# Mutating a minibinder against a ryncolin-2-like protein

The starting design was a 68-residue minibinder that laid two strands and two helices against a ryncolin-2-like protein from Littorina saxatilis.

Target sequence, possibly a single domain: SCSCHPVQNQPEQTKPEESTPVQNQPTDCVDAQRSNKRSGVVTIYAEEGSSPLQVYCDQDTDGGGWLVFQRRQDGSVNFYRNLVNYQEGFGDVKGEFWLGLDALHLLTSIQRYELRVDVMVFNGTKGYATYNNFTVSDSSDNYRISTGNYTGEKA

Starting design: MRRARDYRRLLGAIEPVPRSEVAEIRLLLRPSRSGRPPRARSSSPVVRRILARILERLFGEPPRFEDQ

This is the structural model for those sequences.
């Protein structure tokens, strides 16, 4: 009788899992950069037990690894919103948007973040500023923002 | 007696700016490397003025720009 169907033996290896190989759960945009050098929307897993966050990672500017939390460009999104909207976020991460105060608090409470502010005018001229130790507090402290000193000089 | 809501400083940075001057504003985060000082750079007086306004609304004082 048939000694077997050797070619048929391959189908029975039910792959133990159907997820993509290399499971990628980046904790931030720097981590995401290690497996994807392109800017775009990324799901980050900032903290165990918290919901994943959909963020836009800029991998092109100043070495990459930048998580964009607000973009203003054409006025297409109304930014005169109530506190609940600012807590939760609004807009489109591929256009104009605000990420959310609760997300900002989560991110800045679990590791140290540098803040960057970019401006571009219509002739393409750009400028930026960065600050150390950017934090956003939670709702019980009215989402206060703070940074380390803007330093590098004496005042 | 405190300010009503500190998140309003973020609103100041996100209020509309004159469309005749500004094409884009972004606020971004990256995990900090220790020891890096804050910095501000622009070769344009227009951009410096816009950045100064945003940063005054956020933090109460304008940045000090590095020139090249």
């Amino acid at each position: 009788s048939c000694s077997c169907h050797p070619v048929q033996n391959q189908p029975e290896q039910t792959k133990p899992e159907e997820s993509t190989p290399v499971q990628n759960q980046p904790t931030d945009c720097v981590d995401a950069q290690r497996s994807n050098k392109r800017s775009g929307v990324v799901t980050i897993y900032a903290e165990e037990g918290s919901s994943p966050l959909q963020v836009y990672c800029d991998q092109d500017t100043d070495g990459g690894g930048w998580l964009v939390f607000q973009r203003r460009q054409d006025g297409s999104v109304n930014f005169y919103r109530n506190l609940v909207n600012y807590q939760e976020g609004f807009g489109d991460v591929k256009g104009e948007f605000w990420l959310g105060l609760d997300a900002l608090h989560l991110l800045t409470s679990i590791q140290r973040y540098e803040l960057r502010v970019d401006v571009m005018v219509f002739n393409g001229t750009k400028g930026y500023a960065t600050y150390n130790n950017f934090t956003v507090s939670d709702s019980s402290d009215n989402y206060r923002i703070s940074t380390g000193n803007y330093t590098g000089e004496k005042a | 007696m405190r300010r009503a809501r500190d998140y309003r400083r973020l609103l100041g940075a996100i209020e509309p700016v004159p469309r005749s001057e500004v094409a884009e504003i972004r606020l971004l985060l990256r995990p900090s490397r220790s020891g890096r000082p804050p910095r501000a750079r622009s070769s344009s007086p227009v951009v410096r003025r816009i950045l100064a306004r945003i940063l005054e609304r956020l933090f109460g004082e304008p940045p000090r720009f590095e020139d090249q």

The binder's first strand, A23 to P31, made backbone hydrogen bonds with two stretches of the target, around F69 and D118. Its second strand paired with target Y128 and T130. Its first helix lay against target Y86 and W98, and its second covered target V119 and Y131. All the structures and outcomes here were computed, and none was checked by experiment. Each design was built on the best one so far, the working design.

## L28K and L55A

With L28K and L55A, the binder was predicted to grip about as tightly as the start. Binder K28 formed salt bridges with target D58 and D118, but binder R26 lost those same partners, so the lysine probably just took over its job. A55 gave up most of leucine's packing. Neither mutation was kept.

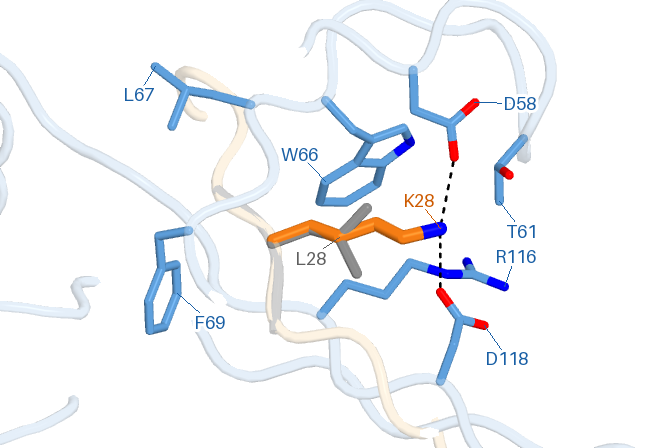
L28K near target D58, W66 and D118, with the old side chain gray, the new one orange and target residues blue. Here and below, any dashes link polar atoms that lie close in one sampled model; the text goes by what most predictions agree on, which may be fewer bonds.

## G12E and L27Y

G12E with L27Y gave a predicted gain in affinity and became the working design. Binder Y27 kept leucine's contacts with target F69, Q70 and V117, and its larger ring may have filled that space better. Position 12, in the first helix, had no lasting contact before or after, though its contribution could not be separated out.

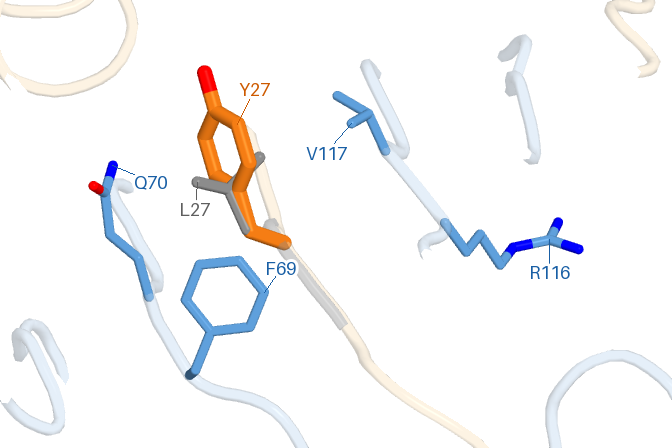
L27Y beside target F69, Q70 and V117.

## L11Q and L55N

For L11Q and L55N, the prediction was weaker binding, and both were dropped. Binder Q11 still lay against target Y86, and N55 added a hydrogen bond to target Y131. Burying polar amides against aromatic rings may have cost more than that bond returned.

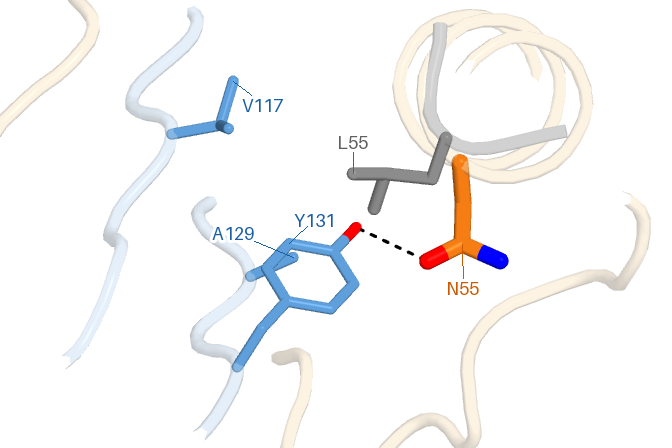
L55N near target V117, A129 and Y131.

## A40G and L51I

The design with A40G and L51I performed worse in the model and was set aside. In the binder's second strand, G40 lacked the methyl that had rested on target A129. In its second helix, I51 no longer reached target V117. Either lost contact, or glycine's flexibility, could have been responsible.

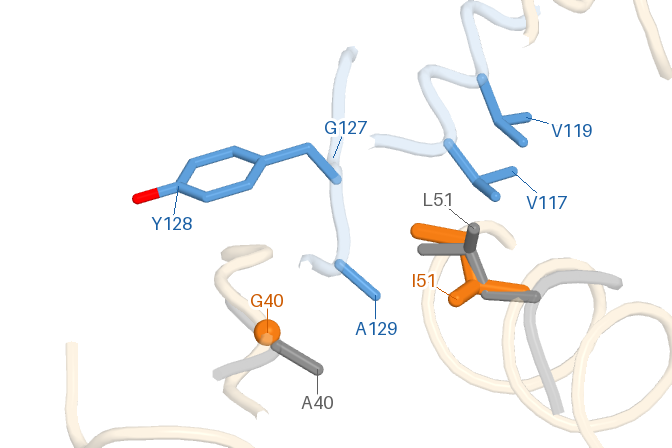
L51I and A40G beside target V117, V119, Y128 and A129.

## Y7L and S20Y

Once Y7L and S20Y were made, the expected grip matched that of the working design, which stayed in place. Binder L7 kept target L101 and traded L83, N142 and Y143 for W98 and I145, plausibly an even exchange on a largely hydrophobic surface. In a binder loop, Y20 only grazed target F122, as serine had.

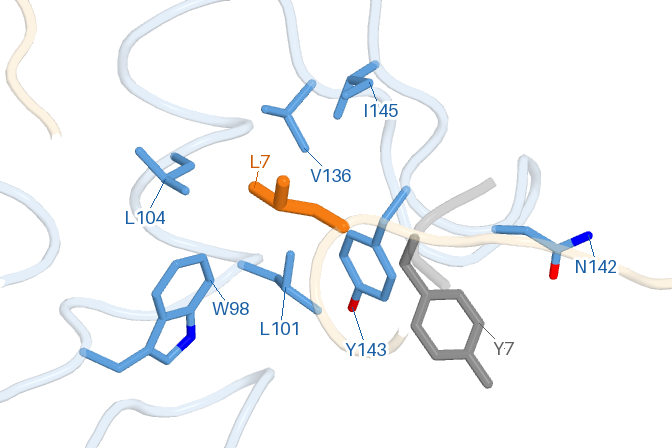
Y7L among target W98, L101, Y143 and I145.

## R19T and A23E

R19T with A23E left predicted affinity level, and neither was retained. Binder E23 kept alanine's backbone bond to target M120 and its packing from M120 to F122, as might be expected where the backbone does much of the work. Binder position 19 merely brushed target F122 in both forms.

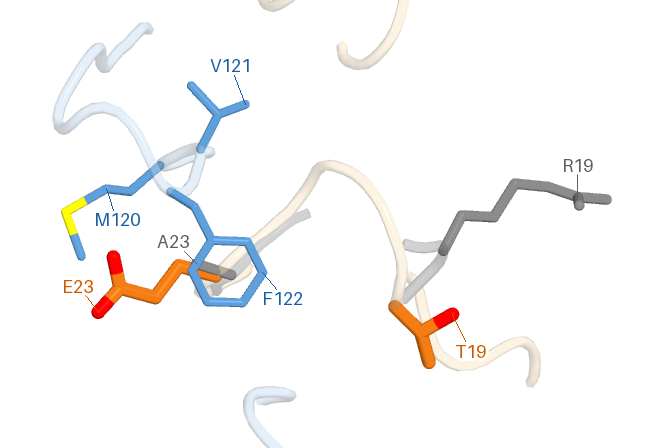
A23E and R19T near target M120, V121 and F122.

## P38I and R39T

For P38I and R39T, computed binding was essentially unchanged. Binder I38 added target Y131 to proline's contact with Y150, while T39 added hydrogen bonding to target T130 and preserved the strand pairing. The extra contacts brought no clear benefit, and the working design stood.

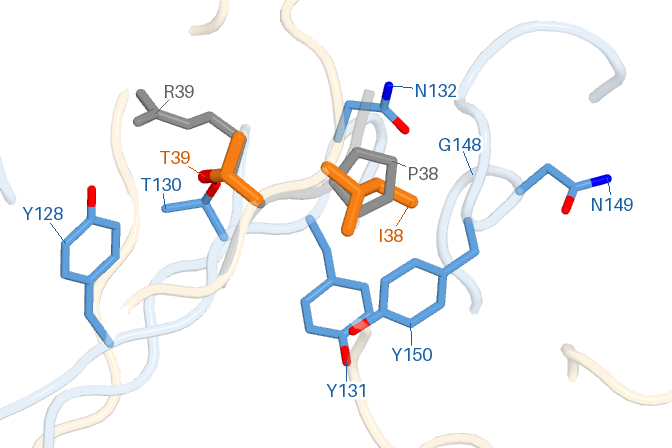
P38I and R39T beside target T130, Y131 and Y150.

## Y27L, L51G and I54F

The design carrying Y27L, L51G and I54F fared far worse in the prediction and was discarded. Binder G51 lost leucine's packing against target V117, V119, G127 and Y128, F54 hardly reached V117, and the binder shifted on the target. L27 kept tyrosine's partners but undid an earlier mutation. The hole at position 51 was a likely cause, although it was not tested alone.

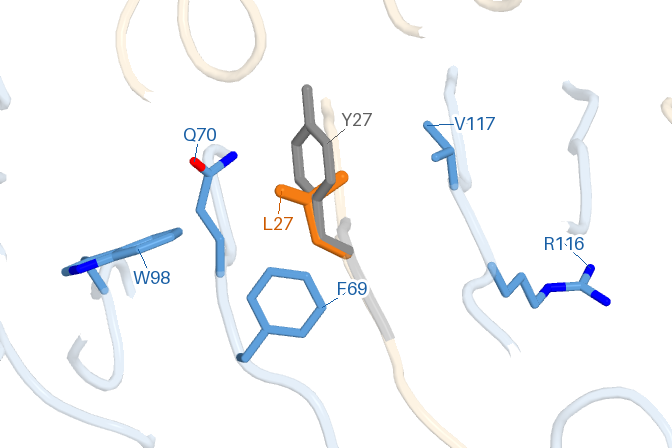
Y27L near target F69, Q70 and V117.

## A4W, I14F and R39A

With A4W, I14F and R39A, the modelled grip stayed about the same, and none went forward. Binder F14 kept target W98 and reached F69 and I145, but W4 made only glancing contact, and binder R5 and Y7 lost backbone bonds. These changes may have cancelled. Binder A39 still paired with target T130, a bond that needs no side chain.

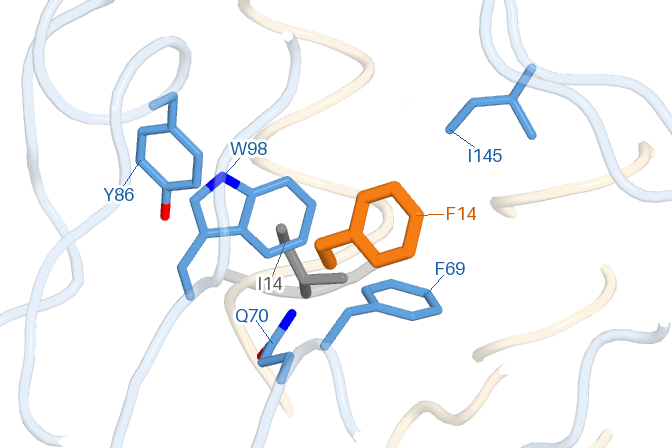
I14F among target F69, Q70, W98 and I145.

## G35L and V47Y

G35L with V47Y brought a predicted loss of affinity, so neither was kept. Binder V47 had nestled against target V119, V121 and T125 to G127. Tyrosine lost T125 and G127, suggesting that its ring was too large to settle there. Binder loop position 35 remained at the fringe of the interface.

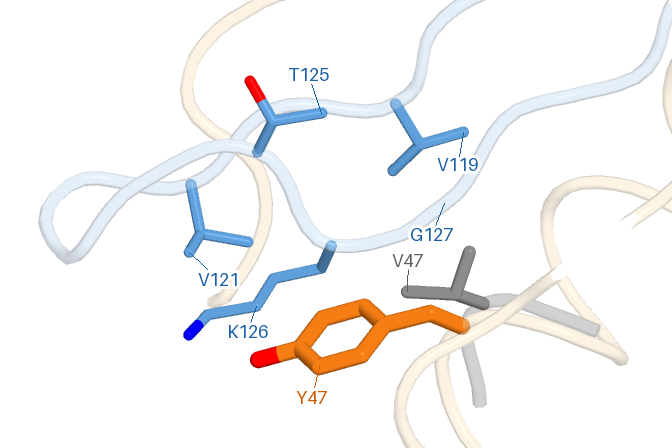
V47Y beside target V119, V121, T125 and G127.

## A4P and P16S

For A4P and P16S, the prediction was improved binding, and this became the working design. Binder P4 lost alanine's contact with target R144, and position 16 had no stable partner either way. Elsewhere, binder R19 and I54 gained packing on target G75 and V117, respectively. Altered backbone flexibility may have helped, but the mutated residues' contacts did not explain the result.

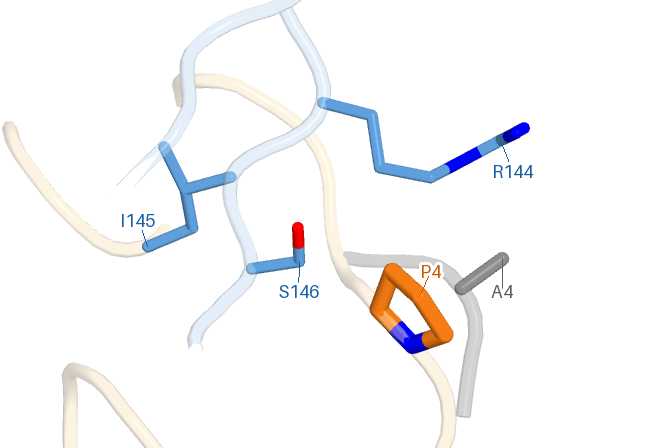
A4P near target R144, I145 and S146.

## L29F and L51F

The design with L29F and L51F did worse in the model and was dropped. Binder F29 lost target L115 while reaching L67, L104, L107 and T108, and F51 added target D118 and A129. Both rings touched more of the target, but either may have crowded a space suited to leucine.

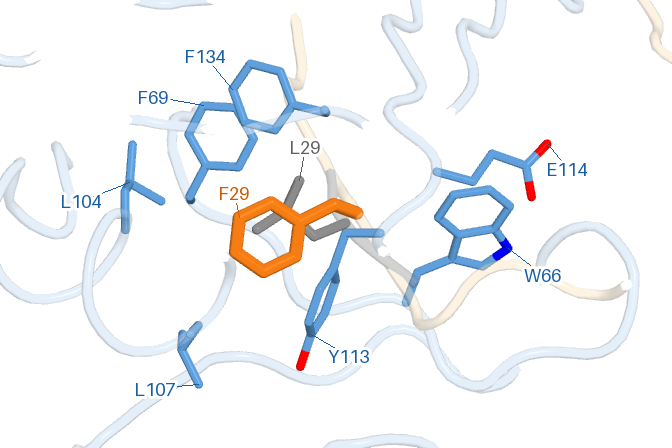
L29F among target F69, L107, Y113 and F134.

## S34K, S44D and V46E

Once S34K, S44D and V46E were made, the binder was predicted to grip more tightly, and all three entered the working design. Near the start of the binder's second helix, D44 and E46 settled against target T125 and V121, respectively, which their predecessors had only skimmed. K34 lightly touched target Y150. No new salt bridge appeared, so closer packing, or the tendency of acidic residues to stabilize a helix's first turn, may have contributed.

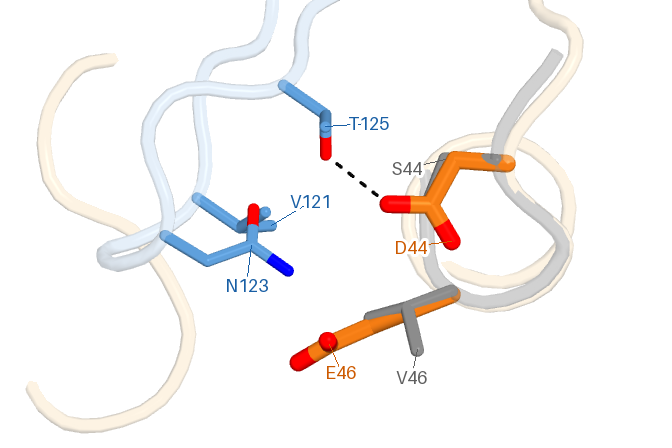
S44D and V46E beside target V121, N123 and T125.

## E21A, L29I and R36L

E21A, L29I and R36L yielded similar predicted affinity and were not adopted. Binder I29 retained all of leucine's partners and added target L67 and L107, suggesting that an aliphatic side chain of the same size fitted. L36 replaced a backbone hydrogen bond to target N132 with packing, and binder position 21 stayed peripheral.

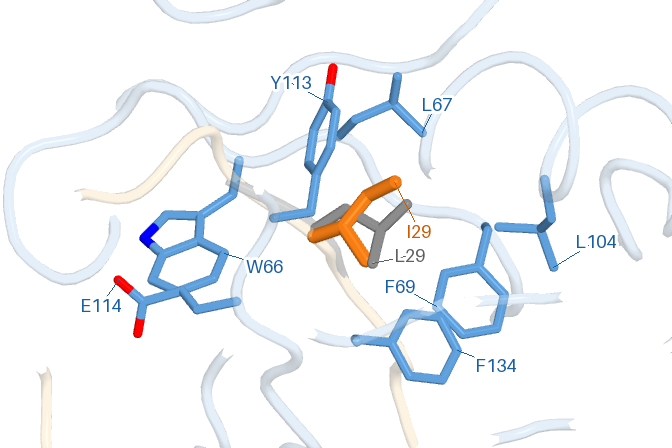
L29I among target L67, F69, Y113 and F134.

## L28F, L29R and S42L

For L28F, L29R and S42L, computed binding weakened, and the working design stood. Binder R29 formed a salt bridge with target D28 but brought a charge among target F69, L107 and F134, probably a costly burial. F28 kept leucine's contacts and added target D58, while binder R26 lost its hydrogen bond to target T61. Binder L42 made little contact.

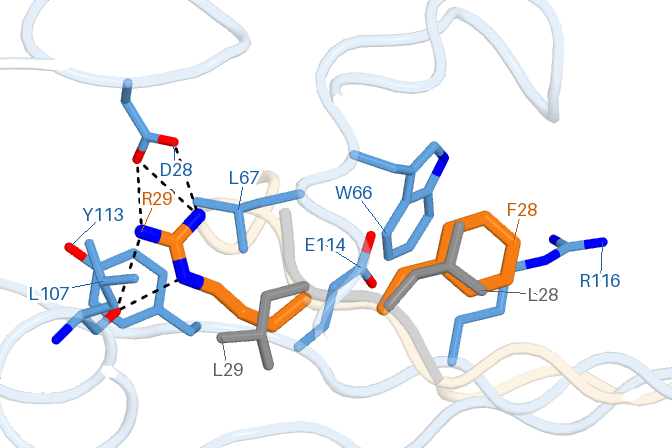
L29R and L28F near target D28, W66, L107 and R116.

## S32T and A40L

The design with S32T and A40L was predicted to perform worse and was not kept. Binder T32 lost serine's hydrogen bonds to target N132 and the backbone of Y113 and E114. L40 scarcely met target A129, where alanine had packed. Either site may have lacked room for the added bulk.

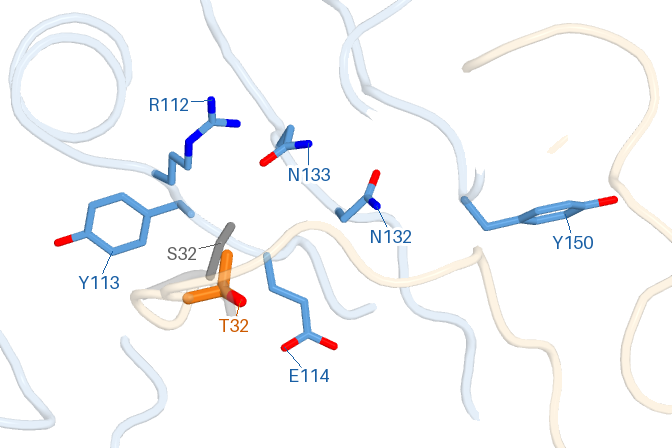
S32T beside target R112, Y113, E114 and N132.

## A4P, G12E, P16S, L27Y, S34K, S44D and V46E together

The best design carried these seven mutations and was predicted to bind far better than the start, with a confidently modelled interface.

Final sequence: MRRPRDYRRLLEAIESVPRSEVAEIRYLLRPSRKGRPPRARSSDPEVRRILARILERLFGEPPRFEDQ

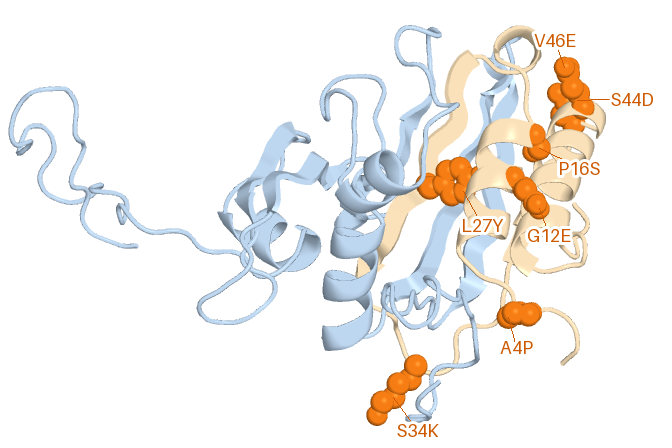
The final complex, with the target pale blue, the binder pale orange and side chains that differ from the start as orange spheres.

So what did this target want? The predictions favored a binder anchored by backbone pairing, with closely fitted side chains along it. On the first strand, that meant tyrosine at 27 against target F69 and V117, and leucine or isoleucine at 29 against target Y113 and F134. Binder R26 and R30, never mutated, supplied salt bridges to the target's acidic residues. Small side chains were favored at binder S32 and A40.

In the binder's helices, the predictions favored hydrophobic residues at 7, 11 and 14, a compact valine at 47 and leucine at 51, with L55 and F59 covering target Y131. Acidic residues at binder positions 44 and 46 accompanied a gain.

The changes to avoid were glycine or an aromatic ring at 51, a ring or positive charge at 29, extra bulk at 32, 40 or 47, and polar amides at 11 and 55. Because mutations always came in groups, these preferences remained inferences. Across the designs, adding contacts did not reliably improve predicted binding, and the fit of each side chain appeared to matter more.